# Side-chain replacements in a minibinder against very short patch repair endonuclease

The starting design was a 78-residue helical minibinder that sat with its second and third helices against very short patch repair endonuclease. Every structure and binding effect described here was computed, not measured.

Target sequence: MSQIKGRNTKPEVALRKSLWAMGFRHRIKNKLPGKPDFVYPSFKTVVFVDGCFWHRCPEHYQPPRTRAEFWENKISGNVNRDRKNDRLLKEQGWLVIRVWEHEIKESLADCAERLVAILSDRKAKYSPANGL

Starting binder: QRRLTRREIIELMLILRRRFRGAKSPRLRVVARIVARLIRYARRNPDPDDDEVFRVAFRAILRLFARFMREEERERRR

Co-folded model of the target and the binder:
């Protein structure tokens, strides 16, 4: 109940498949904080695909009509957990990328371009010997 | 206009790769590597259900290329 996020959603799959075709080969299975939707272990980068409802997207958040107090507490818990997990991952040296599901639905190509630029730059600059 | 076929995308990527042969710019070398990997992936994965994946990837590469070309031109002009 503490983590209500869609894994392997159609927008998420389309994004990571496009990146894979361009040479960025991901892993899905991981035990990292927050269980990122896909990861690039070789240059310590994680990607979360956030659903607009569960992560309080500024553009698309609509509070439920019934039991609003319950759902607001649950959504607030998700946002706080996201912040904690981001901090934990960053402290461990991971680059954290978050993409809204609506951004992918609006333009997969824009998301893919943005992530290719970020991933290419990270991969070029990342050195395990630079571990501090 | 109609959407590009897989074959047309591969042909355009081959043209793009030739234009980058011997490129010295680090940014253009990144594009060249991505184009080469996309060609290899497209040839190894002939499933027509993946055609949209290739169209998306091709569009993203073209946008990245256009951005890098503008950045290269801006740097040359100082």
């Amino acid at each position: 109940m503490s983590q209500i996020k869609g894994r392997n959603t159609k927008p998420e799959v389309a994004l990571r498949k496009s990146l894979w075709a361009m040479g960025f080969r991901h892993r899905i299975k991981n035990k990292l904080p927050g269980k990122p939707d896909f990861v690039y272990p070789s240059f310590k980068t994680v990607v979360f695909v956030d659903g607009c409802f569960w992560h309080r997207c500024p553009e698309h958040y609509q509070p439920p009509r019934t039991r609003a107090e319950f759902w607001e507490n649950k959504i607030s818990g998700n946002v706080n957990r996201d912040r904690k997990n981001d901090r934990l991952l960053k402290e461990q040296g991971w680059l954290v990328i978050r993409v809204w599901e609506h951004e992918i639905k609006e333009s997969l190509a824009d998301c893919a371009e943005r992530l290719v630029a970020i991933l290419s730059d990270r991969k070029a600059k990342y050195s395990p010997a630079n571990g501090l | 206009q109609r959407r590009l076929t897989r074959r047309e995308i591969i042909e355009l990527m081959l043209i793009l790769r030739r234009r980058f042969r011997g490129a010295k710019s680090p940014r253009l070398r990144v594009v060249a590597r991505i184009v080469a990997r996309l060609i290899r992936y497209a040839r190894r994965n002939p499933d027509p259900d993946d055609d949209e994946v290739f169209r998306v990837a091709f569009r993203a590469i073209l946008r990245l290329f256009a951005r890098f070309m503008r950045e290269e031109e801006r740097e040359r002009r100082r």

From binder helix 2, Ile34, Arg37, Leu38 and Tyr41 covered the target's Trp20 to Phe24, where a helix runs into a loop. From helix 3, Ala57 and Ile61 met target Met22, while Val56 and Ala60 lay on another target helix, at Leu108, Ala112 and Glu113. Binder Asp50, Arg63 and Arg67 formed salt bridges with target Lys17, Asp110 and Glu113, respectively. This design served as the first lead.

## Y41V

Y41V versus the current lead came out about equivalent in predicted binding. The helix 2 tyrosine had rested on target Trp20 and Ala21, whereas valine reached only Ala21, so the ring's contact with Trp20 seemed dispensable. Tyr41 stayed.

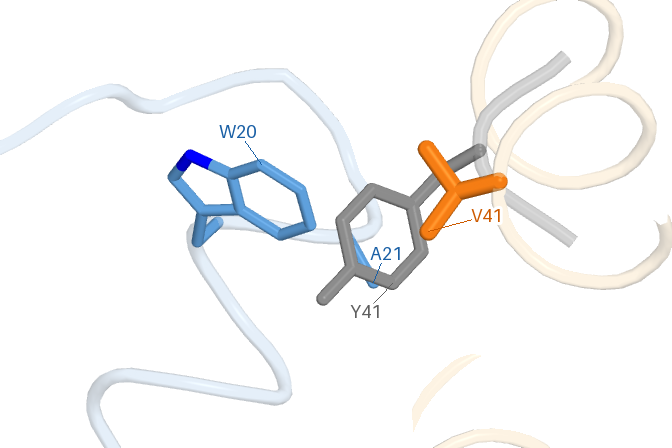
Y41V beside target Trp20 and Ala21, with the old side chain gray, the new one orange and target residues blue. Here and below, any dashes link polar atoms that lie close in one sampled model; the description keeps to bonds found in a majority of the models.

## A60R

Relative to the current lead, A60R greatly weakened the predicted association. Alanine had fitted against target Ala112 and Glu113, and with arginine the binder could not be placed reliably. There was probably no room for a long side chain between the helices.

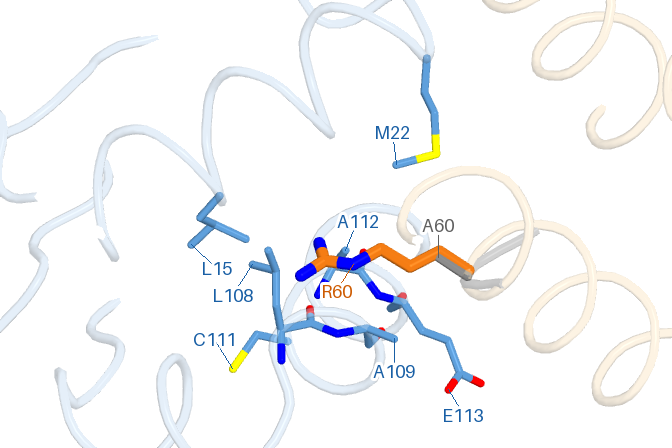
A60R laid onto the lead's pose, near target Met22, Ala112 and Glu113.

## R67I

For the R67I variant, computed binding was weaker than the current lead's. Isoleucine cannot form the salt bridge that arginine made from helix 3 to target Glu113. That may explain the loss, although the variant's pose was uncertain.

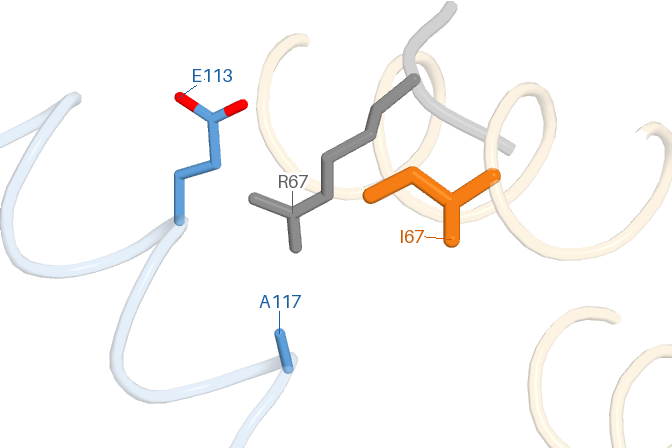
R67I with target Glu113 and Ala117.

## R37W

In the R37W variant, the modelled interaction was sharply weakened. Arginine had hydrogen-bonded to the backbone of target Gly23, despite the nearby positive charge of target Lys123. Tryptophan gave no dependable pose, perhaps because its rigid ring fitted poorly against the loop.

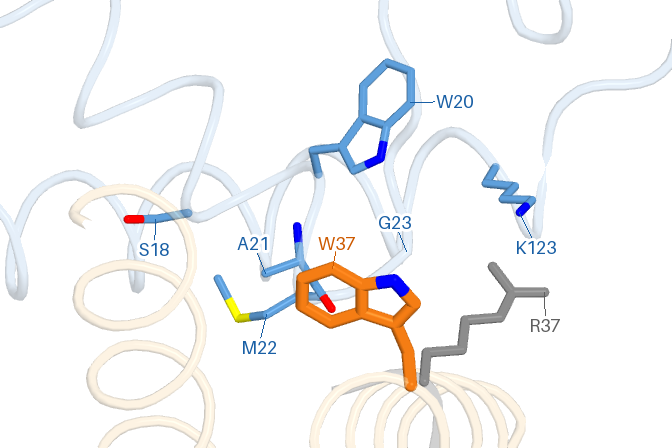
R37W overlaid on the lead's pose, with target Met22, Gly23 and Lys123.

## I34K and R67A

Against the current lead, I34K with R67A was predicted to bind far more weakly. The pair put a charge where Ile34 had met the hydrophobic target residues Met22 and Phe24, and removed the partner of target Glu113. No clear pose emerged, and either replacement could have contributed.

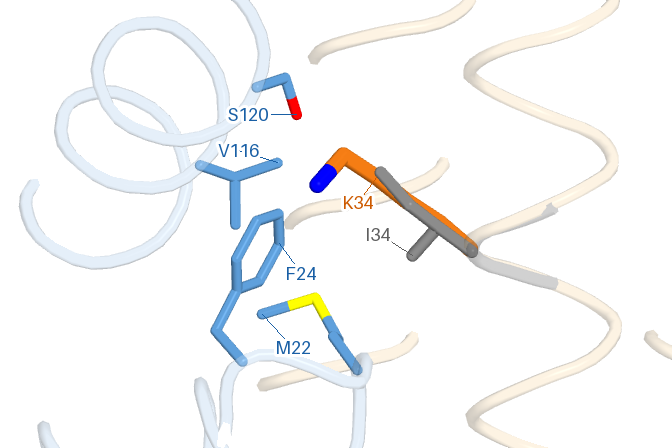
I34K superimposed on the lead's pose, near target Met22, Phe24 and Val116.

## I61H and R67H

Together, I61H and R67H greatly weakened the computed association relative to the current lead. Histidine is more polar than the isoleucine that touched target Met22 and, being mostly neutral, is a poor substitute for arginine opposite target Glu113. The pose was unresolved, and the two effects could not be separated.

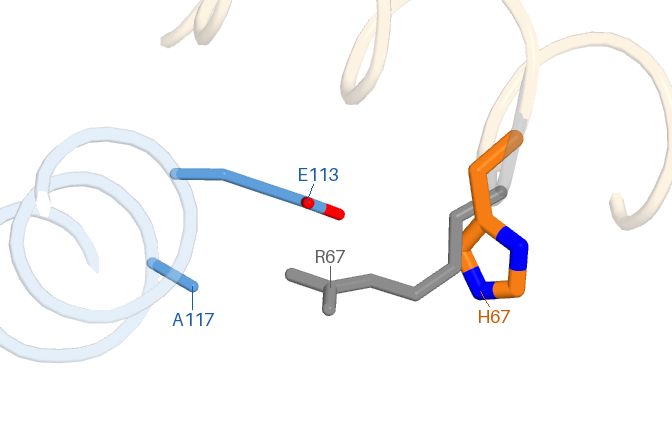
R67H laid onto the lead's pose, beside target Glu113 and Ala117.

## A60Y

The A60Y variant's expected binding was much weaker than the current lead's. It had no reliable pose, and the space alanine occupied against target Ala112 and Glu113 was probably too shallow for a ring.

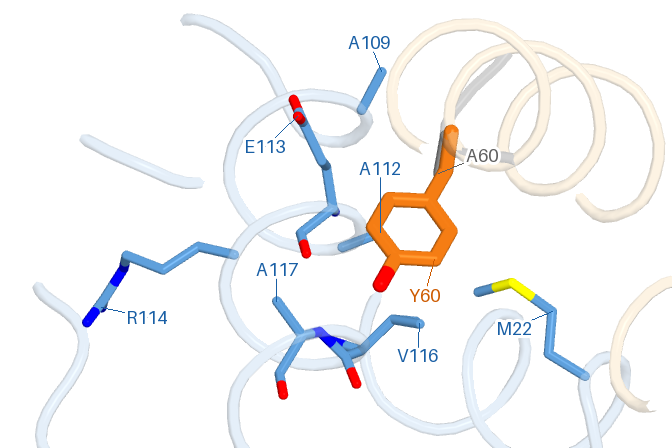
A60Y overlaid on the lead's pose, among target Ala112, Glu113 and Val116.

## A60D

With A60D, the predicted interaction was severely weakened, and the binder's placement was uncertain. Aspartate would bring a negative charge beside target Glu113. Since positive and aromatic side chains also failed here, however, size was the simplest shared explanation.

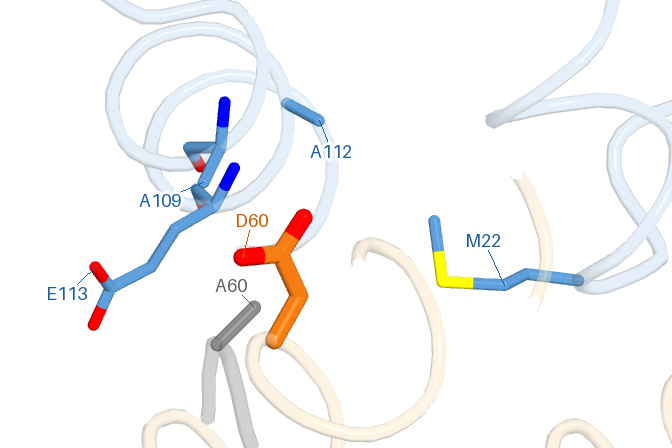
A60D with target Met22, Ala109, Ala112 and Glu113.

## F68Y

F68Y versus the current lead was far stronger in predicted binding. The helix 3 phenylalanine had made no persistent target contact, and tyrosine only grazed target Ala117. A hydroxyl may suit this interface edge, but so slight a contact does not explain the gain. This variant became the current lead.

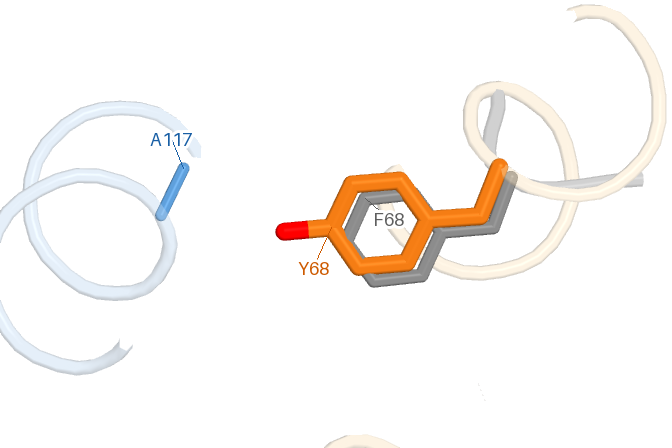
F68Y next to target Ala117.

## V53I and A57L

Relative to the current lead, V53I plus A57L greatly weakened the modelled association. Binder Val53 had leaned on target Lys17, and Ala57 on target Met22. Enlarging both left no trustworthy pose, suggesting crowding along helix 3, though neither replacement was tested alone.

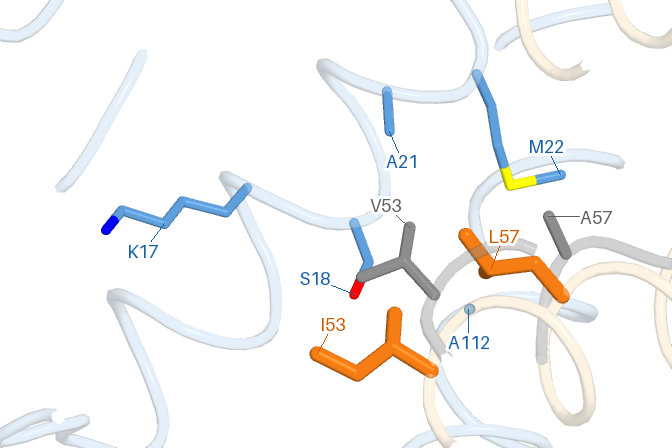
V53I and A57L near target Lys17, Ala21 and Met22.

## A23S

For A23S, computed binding was on par with the current lead's. Neither residue at this binder loop position steadily touched the target. Elsewhere, binder Arg63 gained a hydrogen bond to target Ser107 and contact with target Ala109, while Asp50 lost its bridge to target Lys17. The replacement was not kept.

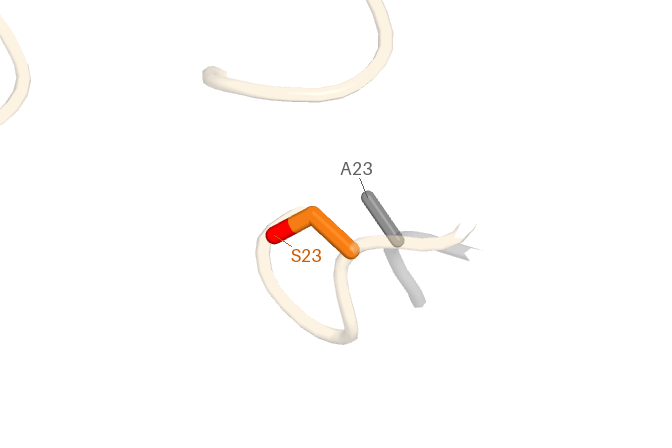
A23S, with no target residue close enough to draw.

## V53N and A60Y

In the variant combining V53N and A60Y, the predicted interaction was greatly weakened, with no settled pose. Tyrosine facing target Ala112 and Glu113 had already been damaging alone, so the result said little about asparagine beside target Lys17.

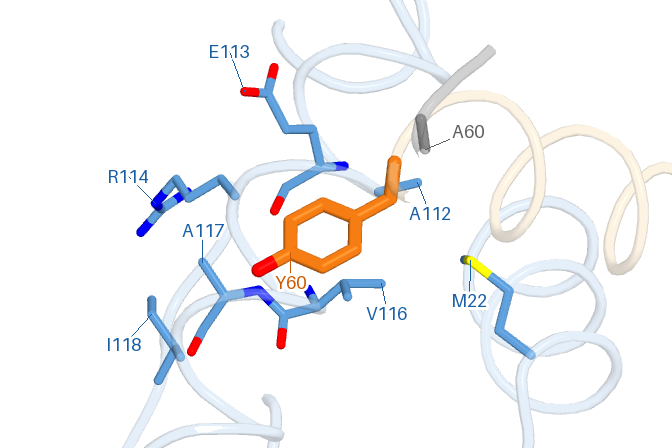
A60Y from this pair, laid onto the lead's pose near target Ala112 and Glu113.

## D50E

Compared with the current lead, D50E was weaker in computed binding. Both acids reached from helix 3 to form a salt bridge with target Lys17, so the contacts did not explain the difference. Glutamate's extra flexibility may have carried a cost.

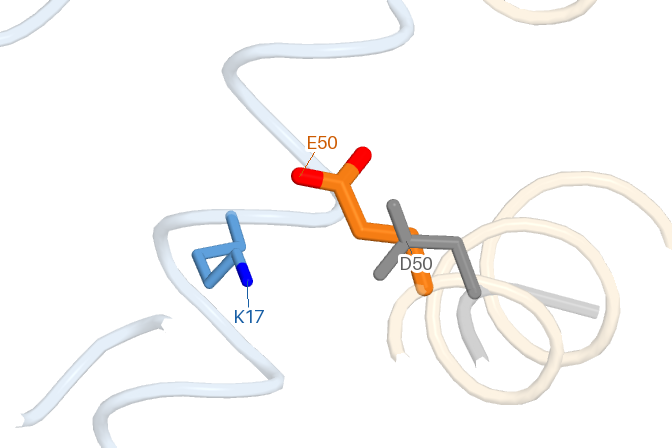
D50E opposite target Lys17.

## R37N

Relative to the current lead, R37N strengthened the predicted association. In that lead, arginine lay against target Met22 and Gly23, near the like charge of target Arg25. Asparagine kept both contacts and hydrogen-bonded to the Met22 backbone, plausibly satisfying the helix end without charge repulsion. Binder Ala60 also gained contact with Met22, while binder Asp50 lost its salt bridge. R37N was carried forward with F68Y.

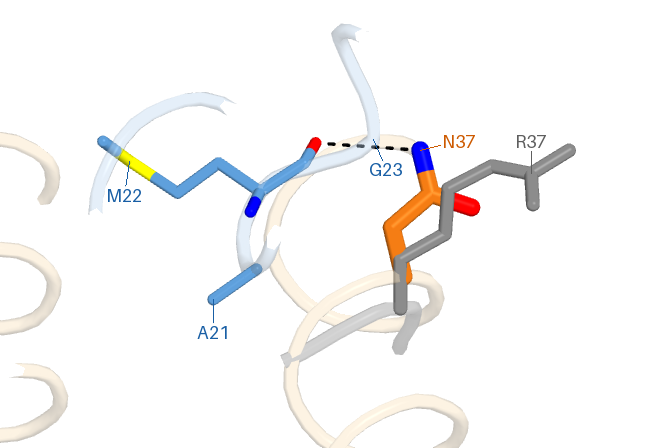
R37N with target Ala21, Met22 and Gly23.

## E11A and P26E

With E11A and P26E, expected binding was level with the current lead's. Binder position 11, on helix 1, had no lasting target contact either way. On helix 2, Glu26 brushed target Ala124, which proline had not, and the Asp50 bridge to target Lys17 returned. Neither replacement was retained.

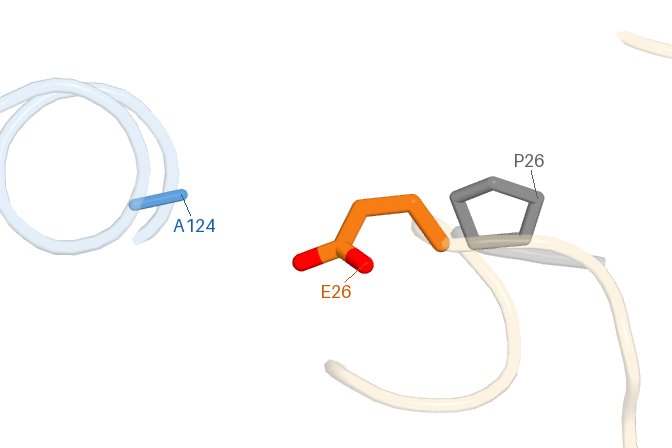
P26E near target Ala124.

## V53A and Y68F

In the variant carrying V53A and Y68F, the modelled interaction was much weakened. Ala53 still touched target Lys17 and added a backbone hydrogen bond to target Ser18, and binder Asp50 regained its bridge. Phe68 lost the light contacts that tyrosine now made with target Ser120 and Asp121. The earlier F68Y result made this reversal the likelier cause, without clearing V53A.

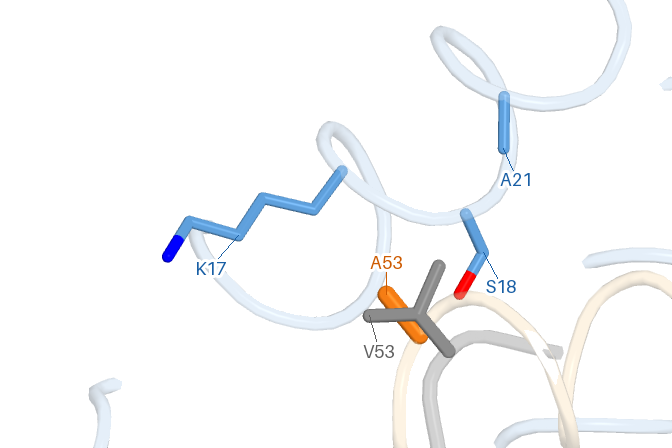
V53A with target Lys17, Ser18 and Ala21.

## V30R and R59T

V30R with R59T, set against the current lead, was predicted to bind more strongly. On helix 2, valine had only skimmed target Ser120. Arginine hydrogen-bonded to it, formed a salt bridge with target Asp121 and lay against target Ala124. On helix 3, Thr59 kept the contact with target Ala109, while Val56 and Ala60 lost contacts with target Ser18 and Met22, respectively.

The new polar contacts offered a plausible explanation, but neither replacement was isolated. Both were kept.

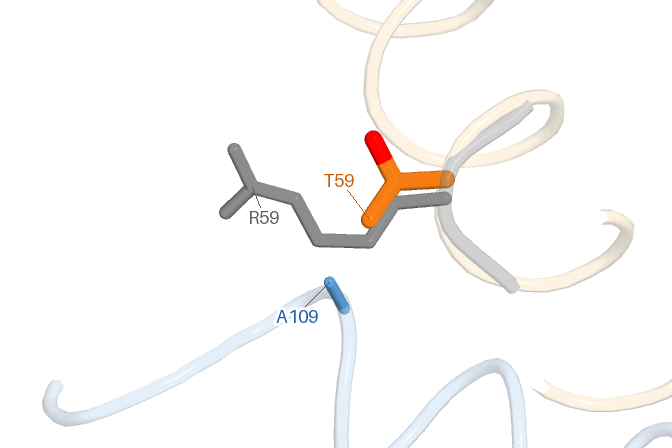
R59T beside target Ala109.

## N37W

Relative to the current lead, N37W greatly weakened the computed association. It removed the amide that had bonded to the backbone of target Met22, and no convincing pose remained. As with R37W, the ring was probably too bulky beside target Gly23.

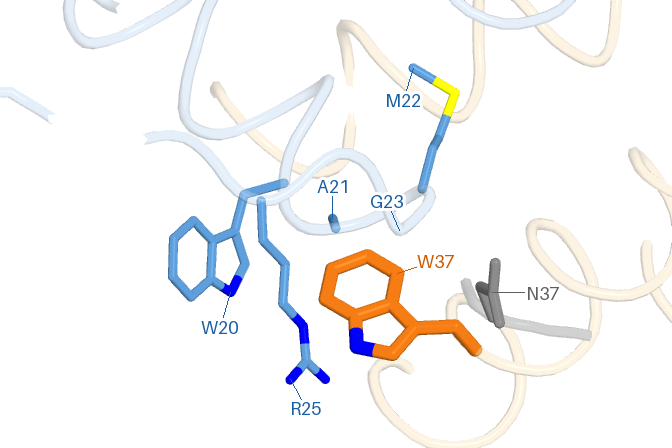
N37W overlaid on the lead's pose, near target Met22, Gly23 and Arg25.

## The final design and what this target wants

The best design carried V30R, R37N, R59T and F68Y. It was predicted to bind far better than the start, with a confidently modelled interface.

Final binder: QRRLTRREIIELMLILRRRFRGAKSPRLRRVARIVANLIRYARRNPDPDDDEVFRVAFTAILRLFARYMREEERERRR

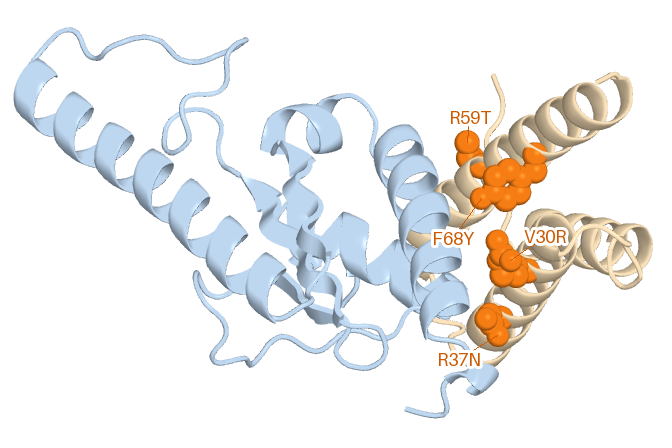
The final complex, with the target pale blue, the binder pale orange and the replaced side chains as orange spheres.

The predictions favored a hydrophobic center, with binder Ile34, Leu38, Ala57 and Ile61 covering target Ala21, Met22 and Phe24. Binder Val56, Thr59, Ala60 and Leu64 followed the target helix from Leu108 to Ala117. The clearest preferences in the binder were alanine at 60, a compact hydrogen-bonding amide at 37 and tyrosine over phenylalanine at 68, although the contacts left that last preference unexplained. Position 41 accepted valine as well as tyrosine.

Around this center, the favored design paired binder Arg30 and Arg63 with target Asp121 and Asp110. Binder Arg67 and Asp50 also fared better than their replacements, though their salt bridges were not part of the final interface. The predictions argued against larger or charged residues at binder position 60 and against tryptophan at 37. More tentatively, because the evidence came from paired replacements, they disfavored polar residues at 34 and 61 and added bulk at 53 and 57.